Designing a minibinder for ribosomal protein eL18

The target is large ribosomal subunit protein eL18 from Pyrobaculum aerophilum.

Target sequence: MPPNPTGPTNSQLRMLARFLRKAARANSASIWRVVAEFVEKPRRQRVIVNVGKLNRVAKEGDVVVVPGKLLAGGQLNKKIIVAAVKISPKAARKVIEAGGEVLTIPELVRKYPRGSGVRIVI

Starting binder sequence: QEKLYLTKEQFDNLLTEIYAAMYAIYGKEDGEGDPEERQKLYNQFMEYNKIYRKALLNNPDDDD

In silico complex, binder last:
């Protein structure tokens, strides 16, 4: 047994990470391997991003992937396309209210298979 | 007239099904496997994503 169980803690995270690594290989797109590495982090190191941070760091029209949870803290007034591992209902509504779009990570990969122009926000 | 409300467990299960379907599709080489089965997985993936997004917008706010 490995002495360091730093992989995903449930089947959902394992499945997502495996999908992302396959997508990275299939599309020659290292961005998806990077996203998989964040998804696989132990619970203490998992990414949590509030919409307020998206508002500060993203530009109008950006396509963003959050390799963790997107939460509703703060305000969002920029139109962005965002995908996350999990998105709270309130965060999703804030994205839509700003004119943006919410996707699952597999949907984002399907739309942008090479990851061109996709930004990772952590 | 469909107010789709999902529990947190139901959201997690739906995401698992979405990820499993996409992993199965991406795991095949061109011409590998049954094209009809691949199309069914793709249709399921699209349907599950629609359900997931609808539930996000219709469910009550949760604690963030």
């Amino acid at each position: 047994m490995p002495p360091n169980p730093t992989g995903p803690t449930n089947s959902q995270l394992r499945m997502l990470a495996r999908f992302l690594r396959k997508a990275a290989r299939a599309n020659s797109a290292s961005i998806w391997r990077v996203v998989a590495e964040f998804v696989e982090k132990p619970r203490r190191q998992r990414v949590i991003v509030n919409v307020g941070k998206l508002n500060r760091v993203a530009k109008e029209g950006d396509v963003v992937v959050v390799p963790g949870k997107l939460l509703a803290g703060g305000q969002l007034n920029k139109k962005i396309i965002v995908a996350a591992v999990k998105i709270s209902p309130k965060a999703a509504r804030k994205v839509i209210e700003a004119g943006g779009e919410v996707l699952t990570i597999p949907e984002l990969v399907r739309k942008y298979p090479r990851g061109s122009g996709v930004r990772i926000v952590i | 007239q469909e107010k789709l409300y999902l529990t947190k467990e139901q959201f997690d299960n739906l995401l698992t099904e979405i990820y499993a379907a996409m992993y199965a599709i991406y795991g095949k080489e061109d011409g590998e496997g049954d094209p009809e089965e691949r199309q069914k997985l793709y249709n399921q993936f699209m349907e599950y994503n629609k359900i997931y997004r609808k539930a996000l917008l219709n469910n009550p706010d949760d604690d963030d």

All structures and binding outcomes here are model predictions, and experiments might show something different.

What happens when binder Ala21, a first-helix residue with no lasting target contact, changes to Ile?

Prediction: The variant is more likely to bind, by the model, and becomes the parent, the design that further replacements build on. Ile21 also makes no lasting contact, but binder Tyr23 gains packing on target Met15. The benefit may be indirect, through how the helices sit.

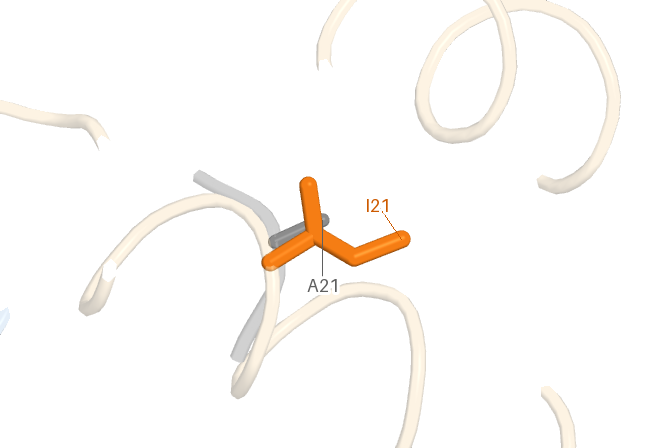
Ala21 to Ile, with the old side chain gray and the new orange; target residues, blue in close-ups, are too distant to appear. The close-ups each come from a single predicted structure, whose polar contacts are dashed; the text goes by what most predictions agree on, which may be fewer bonds.

In the second helix, binder Tyr52 rests against target Thr104. How does Tyr52 to Ser fare?

Prediction: The replacement is predicted to be very harmful and is dropped. The model cannot place the binder reliably. Serine is probably too small to cover the surface that the ring buries.

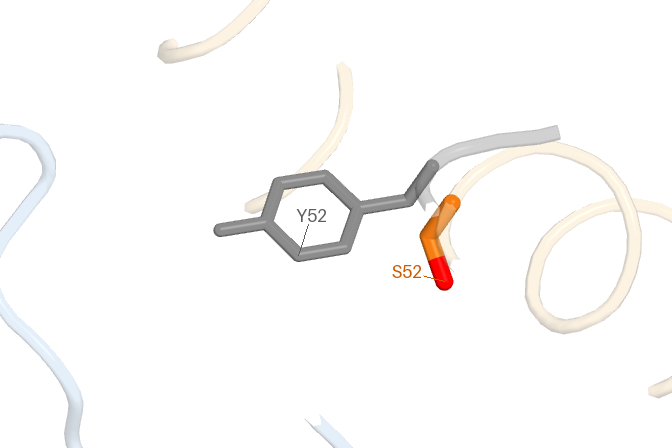
Tyr52 to Ser, with the old binder overlaid on the new pose and no target residue near enough to draw.

Binder Asp12, in the first helix, makes a backbone hydrogen bond to target Gln12. What follows from Asp12 to Trp?

Prediction: It is predicted to be harmless, and the parent stays. Trp12 lies against target Thr6, Gly7, Pro8 and Lys86 and bonds to the Thr6 backbone. Binder Tyr19 and Tyr23 lose contacts, perhaps cancelling the gain.

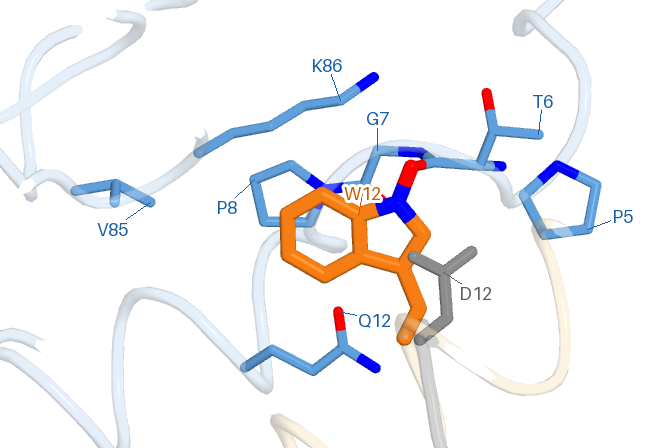
Asp12 to Trp, with target Thr6, Gly7, Pro8, Gln12 and Lys86.

Binder Tyr19 touches target Gln12, Met15, Leu16 and Pro106 and bonds to the Val85 backbone, while binder Tyr42 touches target Arg110. What about Tyr19 to Asp with Tyr42 to Glu?

Prediction: By the model, this variant is far less likely to bind, and it is discarded. No dependable arrangement emerges. Burying Asp19's charge among nonpolar side chains could be costly, though this pair does not isolate it.

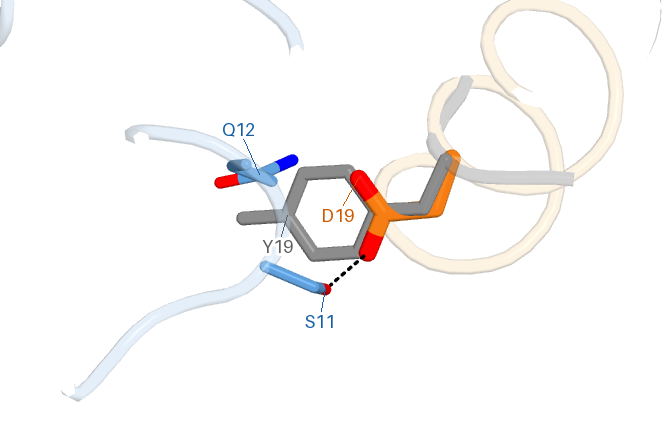
Tyr19 to Asp, with the old binder overlaid on the new pose, near target Ser11 and Gln12.

Late in the first helix, binder Tyr23 contacts target Met15, Arg18, Phe19 and Lys22, while binder Gly27 has no regular partner. How do Tyr23 to Glu and Gly27 to Asp fare together?

Prediction: The pair is predicted to be helpful and is kept. Glu23 forms salt bridges with target Arg18 and Lys22, and Asp27 also pairs with Lys22. Acids seem to suit this positively charged stretch of target helix.

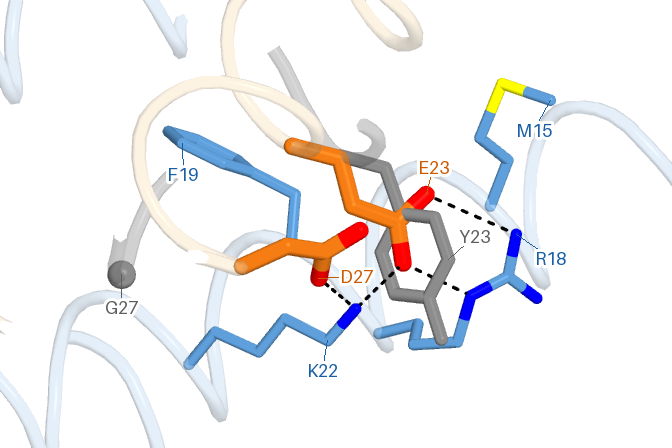
Tyr23 to Glu and Gly27 to Asp, with target Met15, Arg18, Phe19 and Lys22.

Beside those salt bridges, binder Tyr26 covers target Phe19, Lys22, Ala23 and Ala26 and bonds to Asn27; binder Lys54 has no lasting contact. What comes of Glu23 to Tyr, Tyr26 to Phe, Asp27 to Gly and Lys54 to Ile?

Prediction: The set is predicted to be strongly harmful, so the parent stands. The bridges vanish, and Phe26 touches only target Phe19. Lost charge pairing is a plausible cause, although the other replacements may contribute.

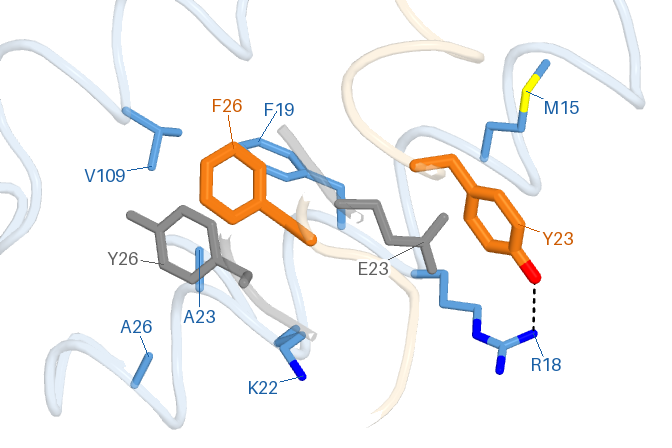
Tyr26 to Phe and Glu23 to Tyr, with target Met15, Arg18, Phe19 and Lys22.

From the second helix, binder Tyr42 leans on target Arg110. What does Tyr42 to Glu do alone?

Prediction: The variant is about as likely to bind, by the model, and is not kept. A salt bridge to Arg110 replaces the packing, apparently an even trade. This points to Asp19 as the problem in the earlier pair, though the parent has since changed.

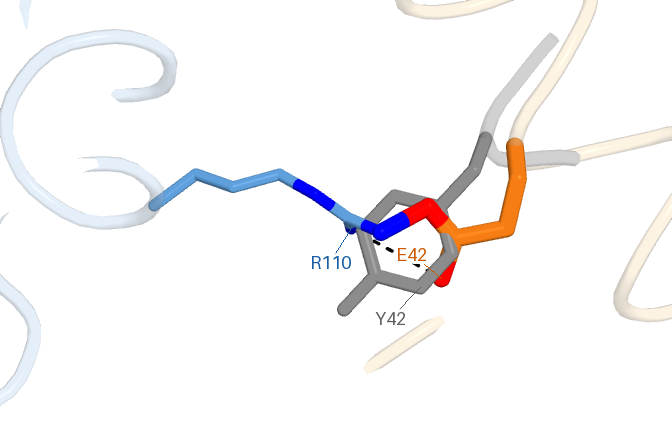
Tyr42 to Glu, with target Arg110.

Binder Asp12 and Thr16 bond to target Gln12, and Thr16 also touches target Met15. Binder Asn58 has no regular partner, and Pro60 grazes target Pro89. What about Asp12 to Glu, Thr16 to Asp, Asn58 to Glu and Pro60 to Gly?

Prediction: These are predicted to be very harmful together and are dropped. The binder's placement becomes uncertain, so contacts offer no explanation. Charge beside Met15 or a looser loop might be responsible.

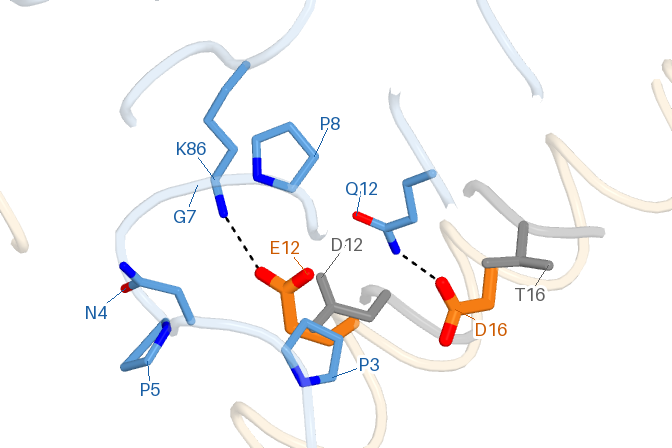
Asp12 to Glu and Thr16 to Asp, with target Pro8, Gln12 and Lys86.

Midway along the first helix, binder Tyr19 touches target Met15, Leu16 and Pro106; in the second, Met46 brushes target Arg110. What follows from Tyr19 to Ser with Met46 to Glu?

Prediction: This variant is more likely to bind, by the model, and becomes the parent. Ser19 touches only Met15, and Glu46 forms a salt bridge with Arg110. Binder Glu9, Asp12 and Leu15 gain contacts with target Pro8, Thr9 and Gln12, respectively, suggesting that a small neutral residue lets the helix settle differently.

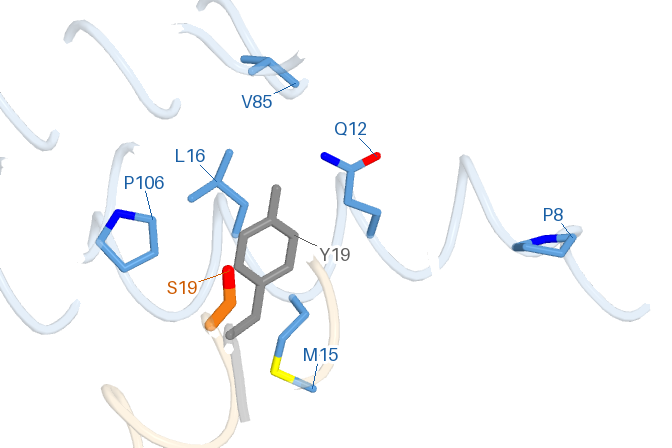
Tyr19 to Ser, with target Gln12, Met15, Leu16 and Pro106.

Binder Tyr5 lies in a loop without lasting target contact, and Ala20 sits against target Met15. How do Tyr5 to Phe and Ala20 to Gly fare?

Prediction: They are predicted to be harmless, and the parent is unchanged. Gly20 only skims Met15, but new packing elsewhere, including binder Ile18 on target Thr104, may compensate.

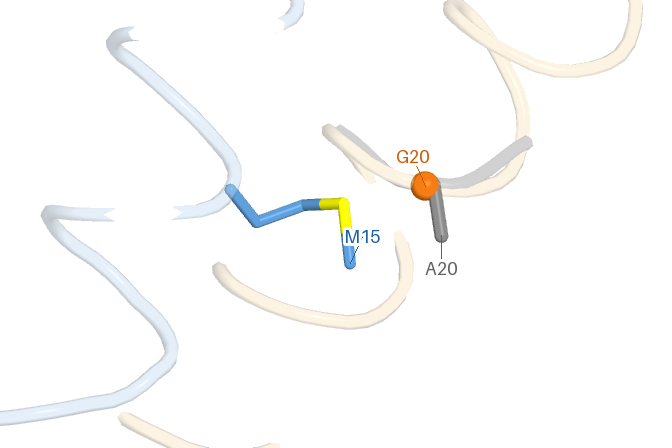
Ala20 to Gly, with target Met15.

Binder Ala20 touches target Met15, binder Tyr26 meets target Phe19, Ala23, Ala26 and Asn27, and binder Tyr42 and Glu46 engage target Arg110. What comes of Ala20 to Gly, Tyr26 to Leu, Tyr42 to Glu and Glu46 to Lys?

Prediction: By the model, binding is about equally likely, and none is kept. Leu26 preserves packing on Phe19 and Ala23. Lys46 makes no lasting contact, but Glu42 pairs with Arg110, possibly standing in for Glu46.

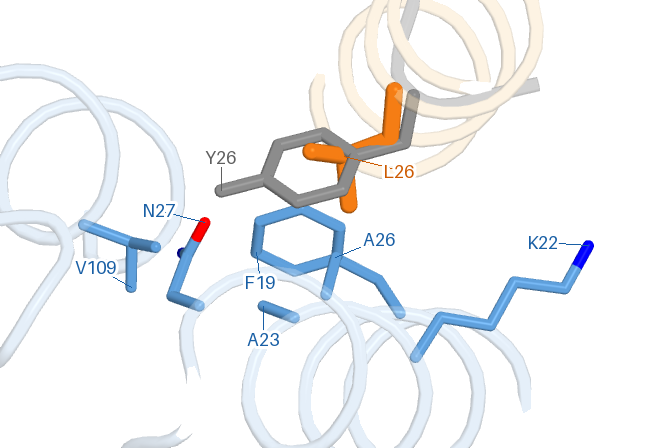
Tyr26 to Leu, with target Phe19, Lys22, Ala23 and Asn27.

Binder Lys28 and Arg38 lack regular partners, Tyr42 packs against and bonds to target Arg110, and binder loop residue Asp62 grazes target Pro89. What about Lys28 to Leu, Arg38 to Lys, Tyr42 to Glu and Asp62 to Tyr?

Prediction: The set is predicted to be slightly helpful and is carried forward. Binder Glu42 and Glu29 form salt bridges with Arg110, although Lys38 brings a like charge close. Tyr62 merely brushes target Lys90. The added charge pairing may help, but no single replacement can be credited.

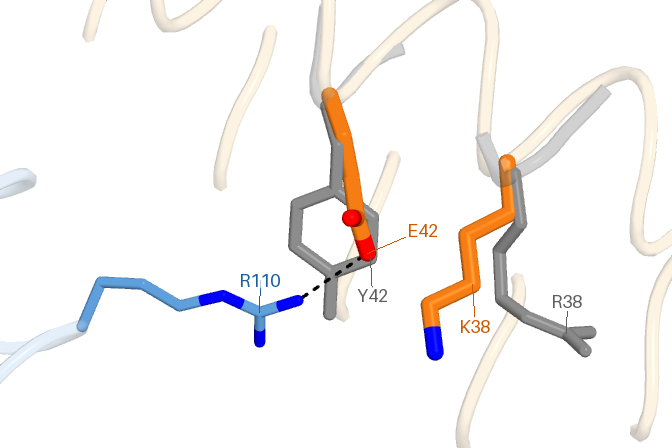
Tyr42 to Glu and Arg38 to Lys, with target Arg110.

Binder Tyr26 now covers target Phe19, Lys22, Ala23 and Ala26 and bonds to Asn27. What does Tyr26 to Leu do alone?

Prediction: It is predicted to be harmless but is not adopted. Leucine retains Phe19, Lys22 and Ala23, suggesting that this packing matters more than the hydrogen bond.

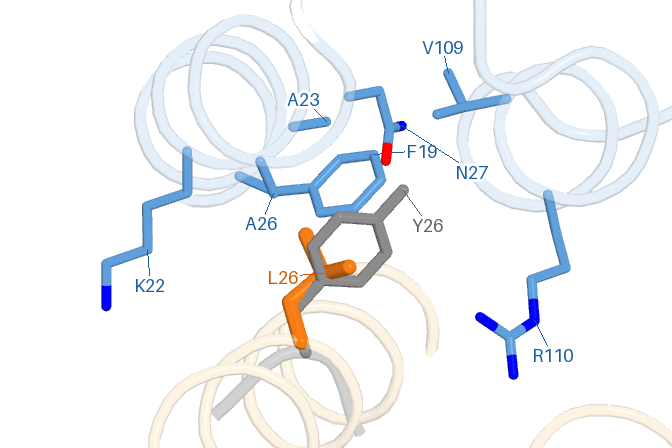
Tyr26 to Leu, with target Phe19, Lys22, Ala23, Ala26 and Asn27.

What if Tyr26 to Leu, on that same patch, comes with Lys50 to Arg, at a second-helix position without lasting target contact?

Prediction: The variant is about as likely to bind as the parent, by the model, and is set aside. Leu26 packs as before, and Arg50 finds no partner. The binder's tail gains salt bridges to target Lys69 and Lys90 while other contacts lapse.

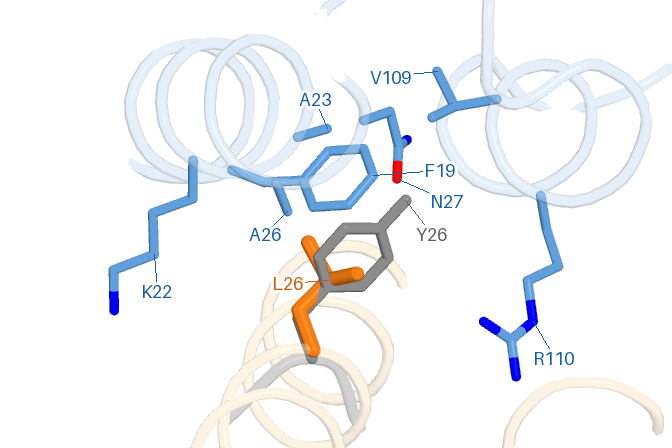
Tyr26 to Leu, beside target Phe19, Lys22 and Ala23.

Binder Glu29 pairs with target Arg110, while binder Asn49, in the second helix, bonds to target Thr104 and touches Glu107. How do Glu29 to Trp and Asn49 to Thr fare?

Prediction: The pair is predicted to be very harmful and is rejected. The binder shifts, Trp29 has no lasting contact, and Thr49 hardly reaches Glu107. Losing either polar interaction, or both, could explain the result.

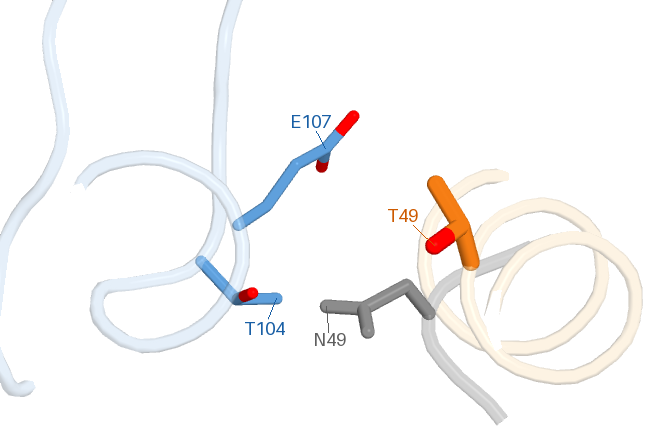
Asn49 to Thr, with target Thr104 and Glu107.

Binder Ser19 touches target Met15. What follows from Ser19 to Tyr?

Prediction: The variant is far less likely to bind, by the model, so serine stays. The ring reaches target Gln12, Met15, Leu16 and Pro106, yet binder Asp12 loses its salt bridge to target Lys86, and binder Leu15 and Ile18 lose packing. Bulk here seems to displace neighbors, supporting a role for Ser19 in the earlier gain.

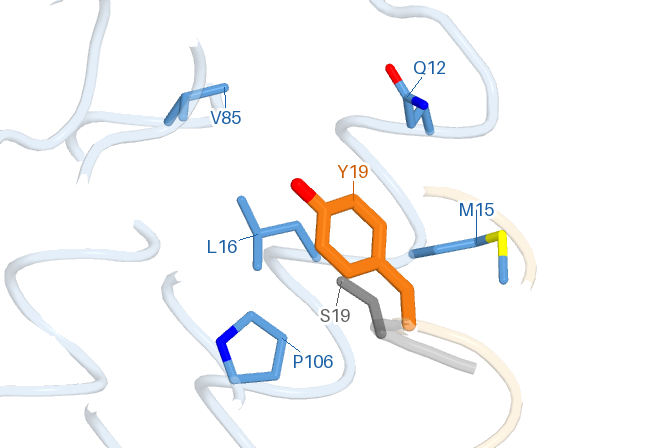
Ser19 to Tyr, with target Gln12, Met15, Leu16 and Pro106.

In the binder's tail, Asn59 touches target Pro89 and bonds through its backbone to target Arg93. What does Asn59 to Lys do?

Prediction: The replacement is predicted to be harmless, and the parent remains. Lys59 keeps the Pro89 contact without the hydrogen bond, which appears dispensable.

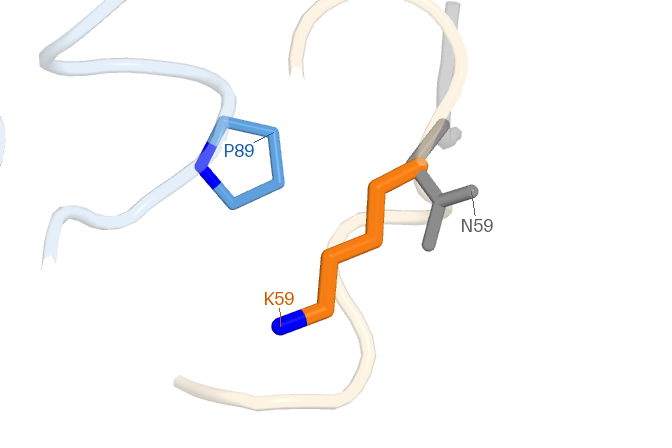
Asn59 to Lys, with target Pro89.

Binder Tyr26 still covers the patch around target Phe19, and binder Lys40, in the second helix, has no regular partner. What about Tyr26 to Leu with Lys40 to Arg?

Prediction: By the model, the likelihood of binding hardly moves, and neither is kept. Leu26 again meets target Phe19, Lys22 and Ala23, while Arg40 conserves the charge without engaging the target.

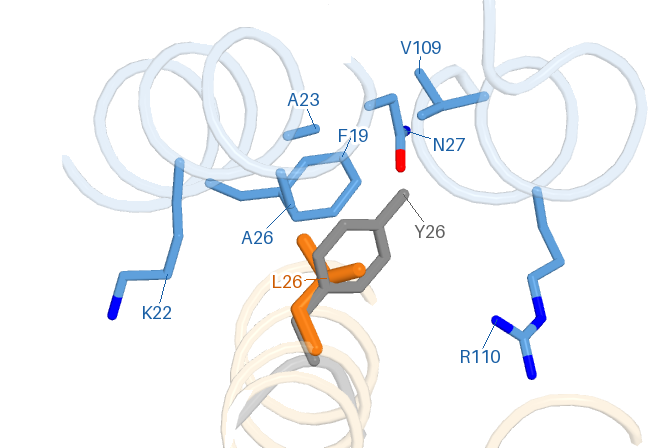
Tyr26 to Leu, near target Phe19, Lys22, Ala23 and Ala26.

The best design is therefore the current parent, carrying Ser19, Ile21, Glu23, Asp27, Leu28, Lys38, Glu42, Glu46 and Tyr62. By the model, it is far more likely to bind than the starting binder, and its interface is predicted with confidence.

Final binder sequence: QEKLYLTKEQFDNLLTEISAIMEAIYDLEDGEGDPEEKQKLENQFEEYNKIYRKALLNNPDYDD

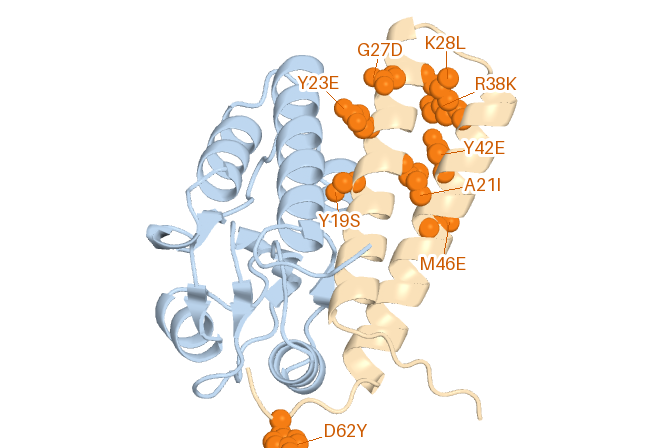
The final complex, with the target pale blue, the binder pale orange and side chains that differ from the start as orange spheres.

Against this target, the predictions favor nonpolar packing bordered by acids. Binder Glu23 and Asp27 face target Arg18 and Lys22, while binder Glu29 and Glu42 face target Arg110, though Tyr serves about as well at binder position 42. Between them, binder Met22 and a Tyr or Leu at 26 cover target Phe19. The model prefers small, neutral Ser at binder position 19 and, probably for indirect reasons, Ile over Ala at 21. In the second helix, it favors keeping bulky Tyr52 and probably hydrogen-bonding Asn49 against target Thr104.

The predictions argue against Tyr, and probably Asp, at binder position 19, against shrinking Tyr52 to Ser, and against combinations that remove the acids at 23 and 27 or replace Glu29 and Asn49 together. A side chain that touches more of the target can still lower predicted binding when its neighbors lose their hold.